The target is a dipeptidyl aminopeptidase from Paenibacillus, or possibly one domain of it: MECIVHFEVVHHGTDEIAKLRGLVMTPDKEKPTVDDMQEMLRMMGYEVHCTDEAALRFEPDRAGTDVEEIRIKKVDMGEEVYTPDMQLRAIAEQLMSKPNRSI

The starting binder is a nanobody, numbered sequentially along its chain: QVQLVESGGGLVQAGGSLRLSCAASGRTEDIAITGWFRQAPGKEREFVAAIALNSGKTYYADSVKGRFTISRDNAKNTVYLQMNSLKPEDTAVYYCAASTLFFLRTYRQELYDYWGQGTQVTVSS

The predicted pose of the binder on its target:
């Protein structure tokens, strides 16, 4: 399944936020995992790790980079859209709790 | 909604150097990745190099590693391909391509939505 991950790159010392999209392939109707999104970000050149799984927030592996944070804003799976804020995280967890993580 | 124009092609002797430019216009803020492909007469188009525009991460075909360098100037919406130590087998039409979507297999030409017209590079013996 083709998933379009919308994310933001926040840089130190600026109000400007880069808005980007990446393609992630998942089996069947499963949402991208944290690991799937981390692989996409690392392949795109961002050496980051997840610091908040509920909000899907990522921070640099090393100090001294120009990236402050990466935020997953939504995941577009065709007819279904997933948004990883606190309220939508609870909904997404319900969708992931059954066979193949679809409800 | 994105247009790409290549320039900088020409005739050069083997061992020489050439720099190609890919100027983007339109909704250039949406471009996630820009790549270079080439097609020699009677051959299939092949991947040369790509750059993720926000991070600056680069990707190269094995045949050009160490000789070619892809770079960007985001303020000018331009991507460059510096080609050094050119060989006759580098002779091809070089195409610039772009996508608004990043993807892991940066060498897959079918994933690039926007294409330039191509610029000829000829390397003589």
């Amino acid at each position: 399944m083709e998933c379009i991950v919308h994310f933001e790159v926040v840089h130190h010392g600026t109000d400007e936020i880069a808005k980007l999209r990446g393609l992630v392939m998942t089996p069947d109707k499963e949402k991208p995992t944290v690991d799937d999104m981390q692989e996409m970000l690392r392949m795109m050149g961002y050496e980051v790790h997840c610091t908040d799984e509920a909000a899907l927030r990522f921070e640099p592996d090393r100090a001294g980079t120009d990236v402050e944070e990466i935020r997953i804003k939504k995941v577009d799976m065709g007819e279904e859209v997933y948004t990883p804020d606190m309220q939508l995280r609870a909904i997404a967890e319900q969708l992931m709790s059954k066979p193949n993580r679809s409800i | 909604q994105v247009q790409l124009v290549e320039s900088g092609g020409g005739l050069v002797q083997a061992g020489g150097s050439l720099r190609l430019s890919c100027a983007a216009s339109g909704r250039t803020e949406d471009i996630a990745i820009t790549g270079w492909f080439r097609q020699a007469p009677g051959k299939e188009r092949e991947f040369v190099a790509a750059i993720a525009l926000n991070s600056g991460k680069t990707y190269y075909a094995d045949s050009v590693k160490g000789r070619f360098t892809i770079s960007r100037d985001n303020a000018k919406n331009t991507v460059y391909l510096q080609m050094n130590s050119l060989k006759p087998e580098d002779t091809a039409v070089y195409y610039c391509a772009a996508s608004t979507l990043f993807f892991l297999r940066t060498y897959r030409q079918e994933l690039y939505d926007y294409w330039g017209q191509g610029t000829q590079v000829t390397v003589s013996s």

The site on the target comprises strand residues Glu2, Ile4 and Ala18 through Leu23, helical Met43 and Met44, and loop residues Glu16, Ile17, Gly45 and Tyr46. The binder's CDR3 lies along the stretch from Arg21 to Leu23 and against the methionines, while its CDR2 meets the helix end and the following loop. All structures and binding effects here are predicted by computation, and none is measured. Each mutant is made from the best design so far, the template, and compared with it.

What happens if we change Lys57 to Asp and Tyr59 to Arg in CDR2, and Leu101 to Phe in CDR3? The mutant is predicted to be strongly deleterious. In the template, Lys57 rests on the target's Met44 and Gly45, Tyr59 hydrogen-bonds to its Met43 backbone, and Leu101 nestles against its Ile4, Arg21, Gly22 and Leu23. No reliable pose emerges for the mutant. A rigid ring may fit poorly where leucine sat, but either CDR2 change could also be responsible.

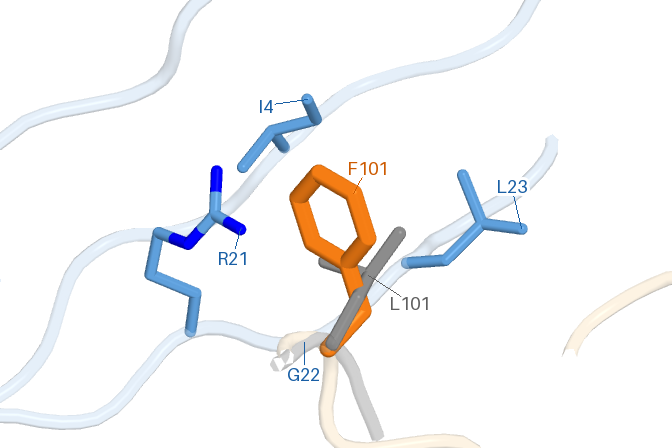
Leu101 to Phe, overlaid on the template's pose by target Ile4 and Arg21 to Leu23, with the old side chain gray, the new one orange and target residues blue. These views use one predicted model apiece and draw its polar contacts as dashes; the discussion ignores those that don't recur across predictions.

How about Tyr59 to Leu with Phe103 to Tyr? This pair is expected to be highly deleterious. Leucine cannot make the hydrogen bond from Tyr59 to the target's Met43, and tyrosine adds a polar hydroxyl to a ring that lies on the target's Leu23. Either might matter, as the mutant cannot be placed with confidence.

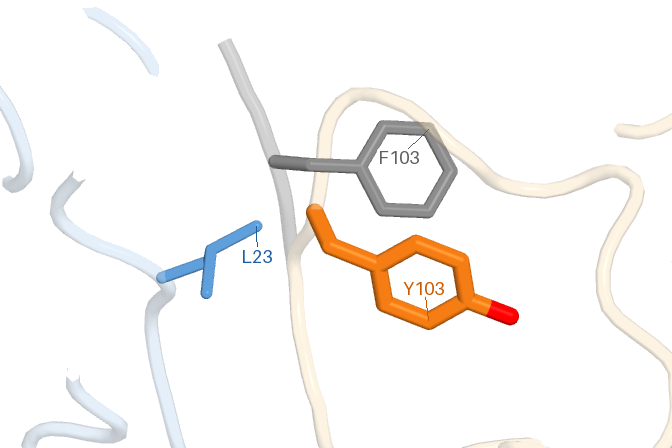
Phe103 to Tyr, beside target Leu23.

Suppose we alter only CDR2, with Asn54 to Ile and Ser55 to Asn? The prediction is strongly deleterious. Asn54 touches the target's Leu20 and hydrogen-bonds to its Tyr46, while Ser55 bonds to its Met44 backbone and sits against Gly45 and Tyr46. The mutant's pose is uncertain, but a larger side chain at 55 may crowd this close approach.

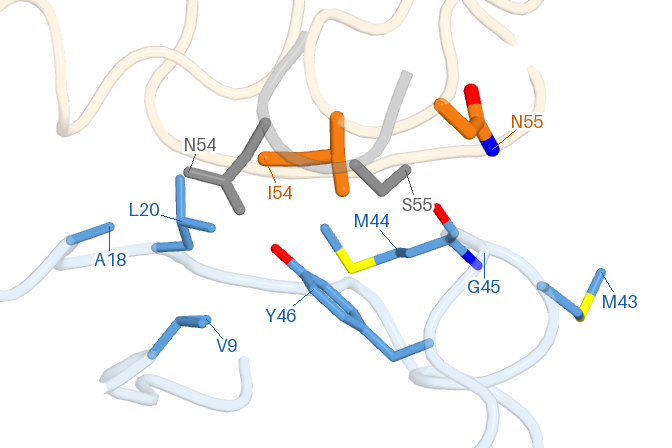
Asn54 to Ile and Ser55 to Asn, near target Leu20, Met44, Gly45 and Tyr46.

What do Thr100 to Trp and Leu104 to Ser do in CDR3? Together they are predicted to be beneficial. Thr100 hydrogen-bonded to the target's Arg21. Tryptophan bonds to it through the backbone and spreads its ring over the target's Ile4, Arg21 and Tyr82. Serine keeps leucine's contact with target Met43 but gives up Glu39 and Met40. The binder shifts, and its Asp30 backbone gains a bond to target Arg21. The new contacts plausibly outweigh the lost ones, and both substitutions enter the template.

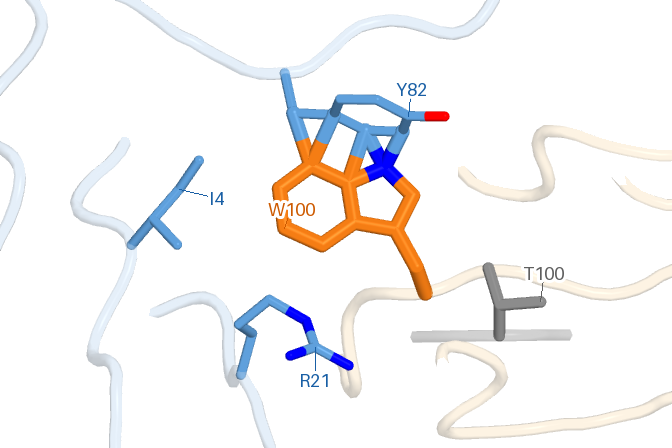
Thr100 to Trp, with target Ile4, Arg21 and Tyr82.

And a single swap in CDR1, Ile33 to Leu? It is computed to be beneficial. Neither residue touches the target steadily, so direct contacts do not explain the gain. The pose moves, perhaps because the differently branched side chain alters how the loops sit. Leu33 is carried forward.

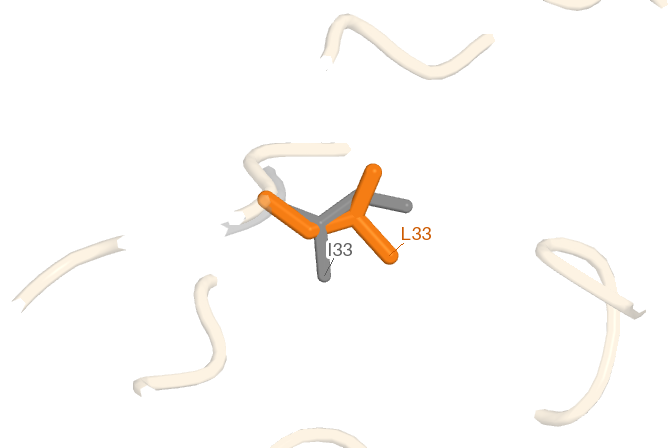
Ile33 to Leu, with no target residue close enough to draw.

What follows from Asp30 to Asn, Leu101 to Phe and Ser104 to Asp? The combination is predicted to be severely deleterious, leaving no dependable pose. Asp30 bonds to target Arg21 through its backbone, which asparagine could also do. More likely culprits are the ring at 101, crowding the target's strand, and the charge at 104, beside the target's nonpolar Met43.

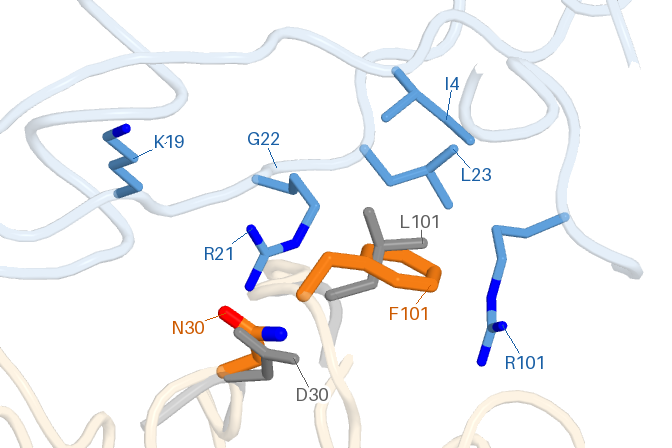
Asp30 to Asn and Leu101 to Phe, overlaid on the template's pose near target Ile4, Lys19 and Arg21 to Leu23.

Now take Ser55 to Glu, Trp100 to Arg and Phe102 to Leu: how do they fare? They are expected to be strongly deleterious. Phe102 pairs its backbone with the target's Arg21 and Leu23 while its ring covers Met43 and Met44, a surface leucine may fill less well. Arginine at 100 would bring like charge to target Arg21, and glutamate is much longer than the closely fitted Ser55. Without a trustworthy pose, these remain guesses.

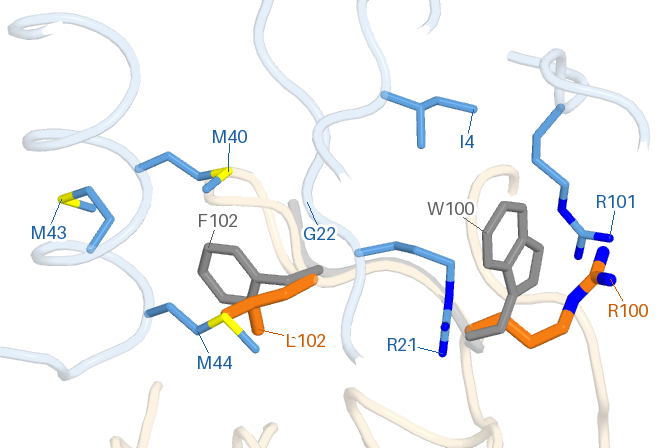
Trp100 to Arg and Phe102 to Leu, overlaid on the template's pose near target Arg21, Met43 and Met44.

What if Trp100 to Gln is paired with Asp113 to Trp, also in CDR3? A large deleterious effect is predicted. Trp100 had a backbone bond to the target's Arg21, which glutamine only grazes. Asp113 formed a salt bridge with the target's Arg101, whereas tryptophan finds no stable partner. The binder moves and its Asp30 also lets go of target Arg21, so the combined loss of polar contacts probably explains the result.

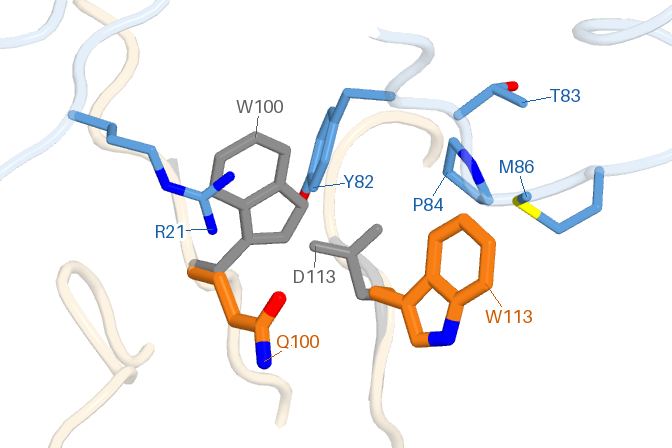
Trp100 to Gln and Asp113 to Trp, with the old binder overlaid on the new pose near target Arg21 and Tyr82.

Where do Tyr59 to Thr, Leu101 to Asn and Asp113 to Asn lead? This mutant is predicted to be highly deleterious, and its placement is unresolved. Threonine is probably too short to reach the target's Met43 backbone as Tyr59 does. Asparagine at 101 puts a polar amide against the target's Ile4 and Leu23, and at 113 it removes the charge that pairs with target Arg101.

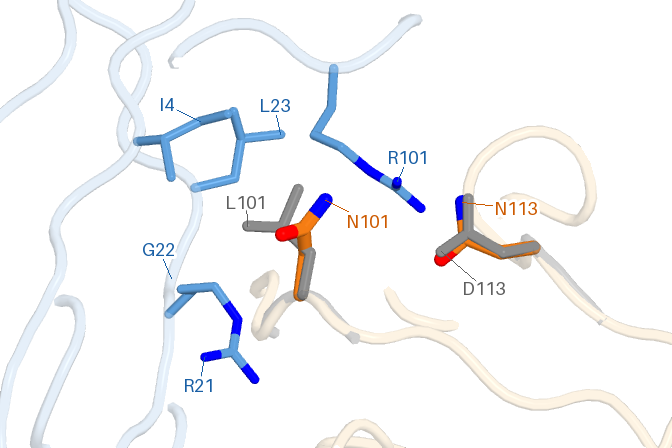
Leu101 to Asn and Asp113 to Asn, overlaid on the template's pose near target Ile4, Leu23 and Arg101.

What of Asn54 to Trp together with Trp100 to Gln? The computed effect is strongly deleterious. Asn54 fits against the target's Leu20 and Tyr46, hydrogen-bonding to the latter, and an indole may be too bulky there. Glutamine may again loosen the hold on target Arg21, though no convincing pose is available to check.

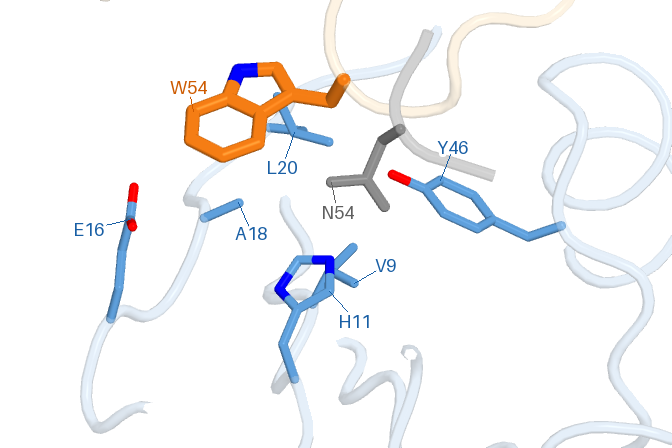
Asn54 to Trp, near target Ala18, Leu20 and Tyr46.

How does the binder respond to Ser55 to Gly, Leu101 to Ile and Phe103 to Gly? The three are predicted to be very deleterious, with no settled pose. The glycines remove the hydroxyl that bonds to target Met44 and the ring that covers target Leu23, and may loosen both loops. Isoleucine stays hydrophobic but branches nearer the backbone, which could disturb the fit around target Gly22.

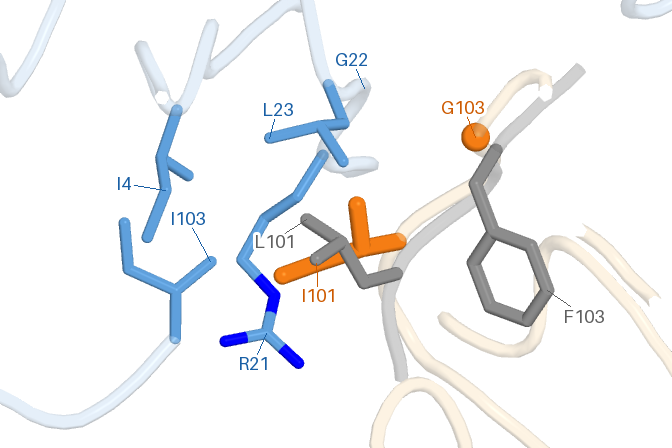
Leu101 to Ile and Phe103 to Gly, near target Ile4 and Arg21 to Leu23.

What comes of Lys57 to Tyr with Asp113 to Gln? This pair is predicted to be strongly deleterious. Tyrosine rests on the target's Met44 and Gly45 just as lysine did. Glutamine, however, loses the salt bridge to target Arg101 and makes no lasting contact, and the pose shifts. The missing charge is the more visible cause, though it is not tested alone.

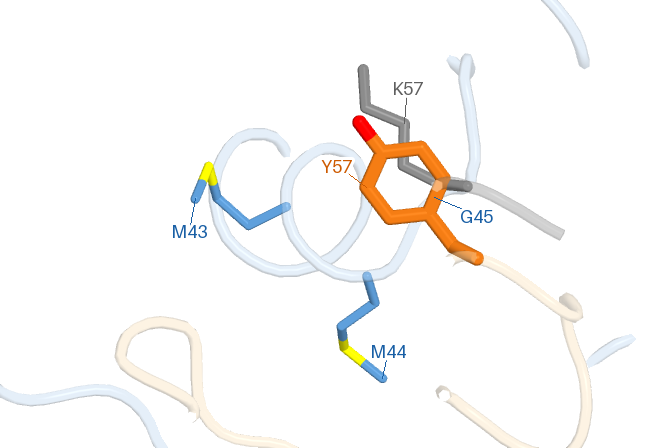
Lys57 to Tyr, beside target Met43, Met44 and Gly45.

Consider Asn54 to Val, Trp100 to Ser and Ser104 back to Leu: what is their effect? It is predicted to be strongly beneficial. Valine trades asparagine's contact with target Leu20 and bond to Tyr46 for packing on Met44, Gly45 and Tyr46. Ser100 holds target Arg21 both backbone to backbone and through a further hydrogen bond, while Leu104 touches target Met43 as serine did.

The binder resettles. Its Arg27 now bonds to the target's Ile17 backbone, and its Glu29 lies on Ala18, albeit near the like charge of Glu16. Binder Asp30 loses its bond to target Arg21, and Ser55 loses its earlier bond to target Met44 and its contact with Gly45. Compact residues at 54 and 100 may allow this new seating, but none can be credited alone. All three substitutions join the template.

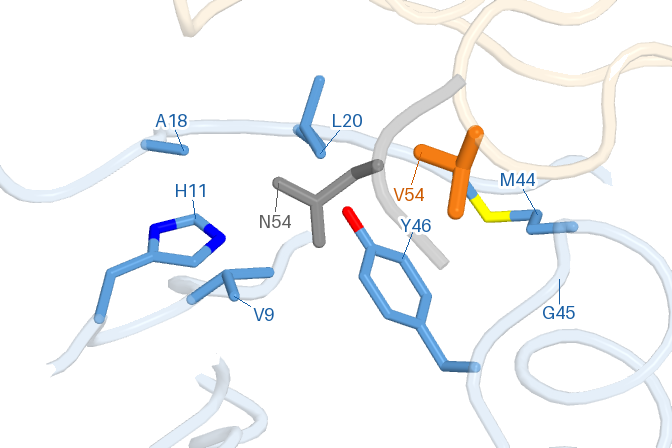
Asn54 to Val, near target Leu20, Met44, Gly45 and Tyr46.

What does Tyr112 to Asn do on its own in CDR3? It is predicted to be highly deleterious. Neither side chain has a steady contact with the target, so the interface offers no direct explanation. The pose changes, suggesting that the ring may support the loop's shape.

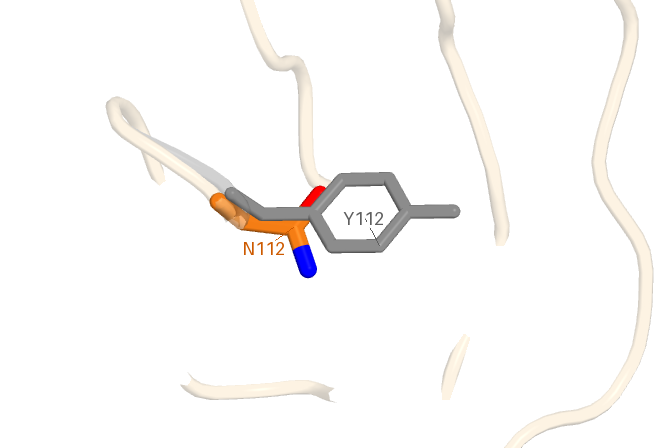
Tyr112 to Asn, with the old binder overlaid on the new pose and no target residue close enough to draw.

How do Arg27 to Phe, Phe102 to Tyr and Arg108 to His play out? The expected effect is severely deleterious, and no credible pose is found. Phenylalanine cannot replace the bond from Arg27 to the target's Ile17, and mostly uncharged histidine is a poor stand-in for Arg108 in its salt bridge with target Glu2. The added hydroxyl at 102 may also sit badly by the target's methionines.

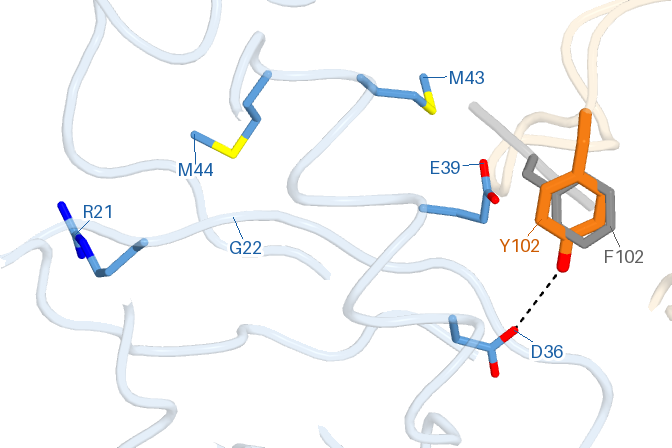
Phe102 to Tyr, near target Arg21, Gly22, Met43 and Met44.

What about Leu101 to Asn with Asp113 to Thr? These are predicted to be strongly deleterious. Leu101 still packs against the target's Ile4 and Arg21 to Leu23, and in this template Asp113 forms its salt bridge with target Arg21. The mutant has no well-defined pose, plausibly because it gives up both nonpolar packing and charge pairing around the same strand.

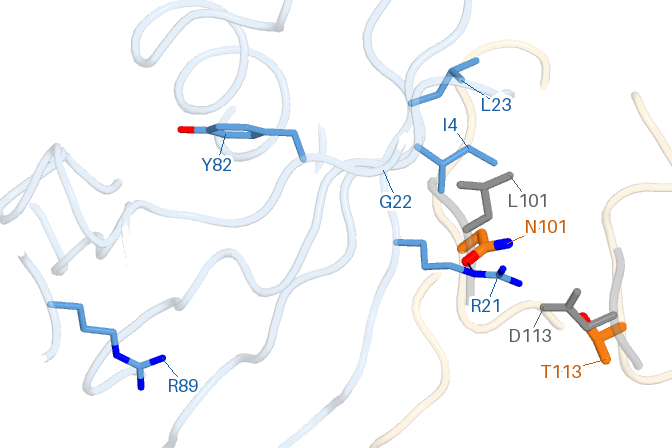
Leu101 to Asn and Asp113 to Thr, near target Ile4 and Arg21 to Leu23.

And what if we combine Glu29 to Asp with Ser100 to Arg? The mutant is computed to be highly deleterious and cannot be positioned reliably. Aspartate keeps the negative charge near target Glu16 but has less length to lay on Ala18. Arginine replaces a small hydrogen-bonding partner of target Arg21 with a long side chain that may repel it.

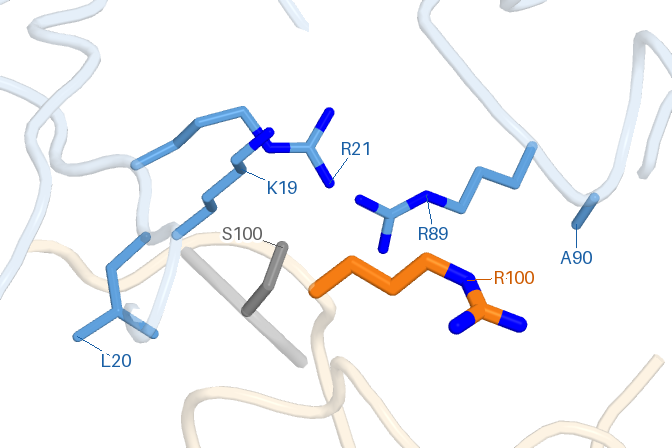
Ser100 to Arg, near target Lys19, Leu20 and Arg21.

The best design overall differs from the start by Ile33 to Leu, Asn54 to Val and Thr100 to Ser. It has a confidently modelled interface and is predicted to bind far better: QVQLVESGGGLVQAGGSLRLSCAASGRTEDIALTGWFRQAPGKEREFVAAIALVSGKTYYADSVKGRFTISRDNAKNTVYLQMNSLKPEDTAVYYCAASSLFFLRTYRQELYDYWGQGTQVTVSS

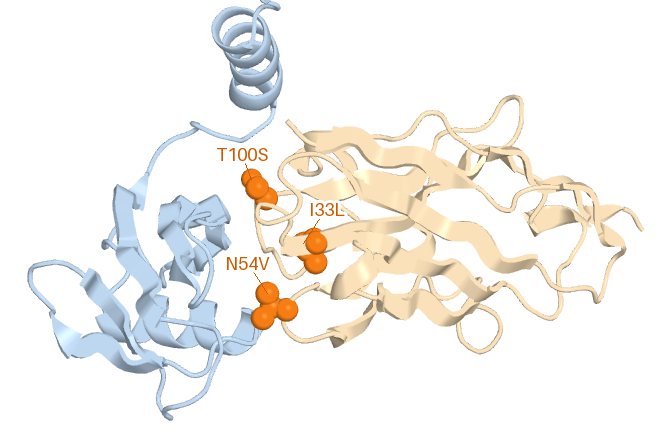
The final complex, with the target pale blue, the binder pale orange and side chains that differ from the start as orange spheres.

So what does this target want? The predictions favor a CDR3 whose backbone pairs with the target's Arg21 and Leu23, with a small hydroxyl side chain at 100 and hydrophobic ones after it. Leu101 covers target Ile4 and Gly22, Phe102 the two methionines, Phe103 Leu23, and Leu104 Met43. Tryptophan at 100 and serine at 104 were also accommodated in an earlier pose. On the flanks, binder Arg108 and Asp113 complement target Glu2 and Arg21.

In CDR2, the favored design has compact Val54 against target Met44 to Tyr46, with Ser55 bonded backbone to backbone with Met44. In CDR1, Arg27 and Asp30 bond to the target's backbone at Ile17 and Lys19. Leu33 and Tyr112 are each favored without steadily touching the target.

The predictions argue against replacing Leu101, Phe102 or Phe103, putting arginine or glutamine at 100, enlarging Ser55, or removing the charge at 113. These warnings all come from combined substitutions, so they are less certain than the evidence for Leu33 and Tyr112.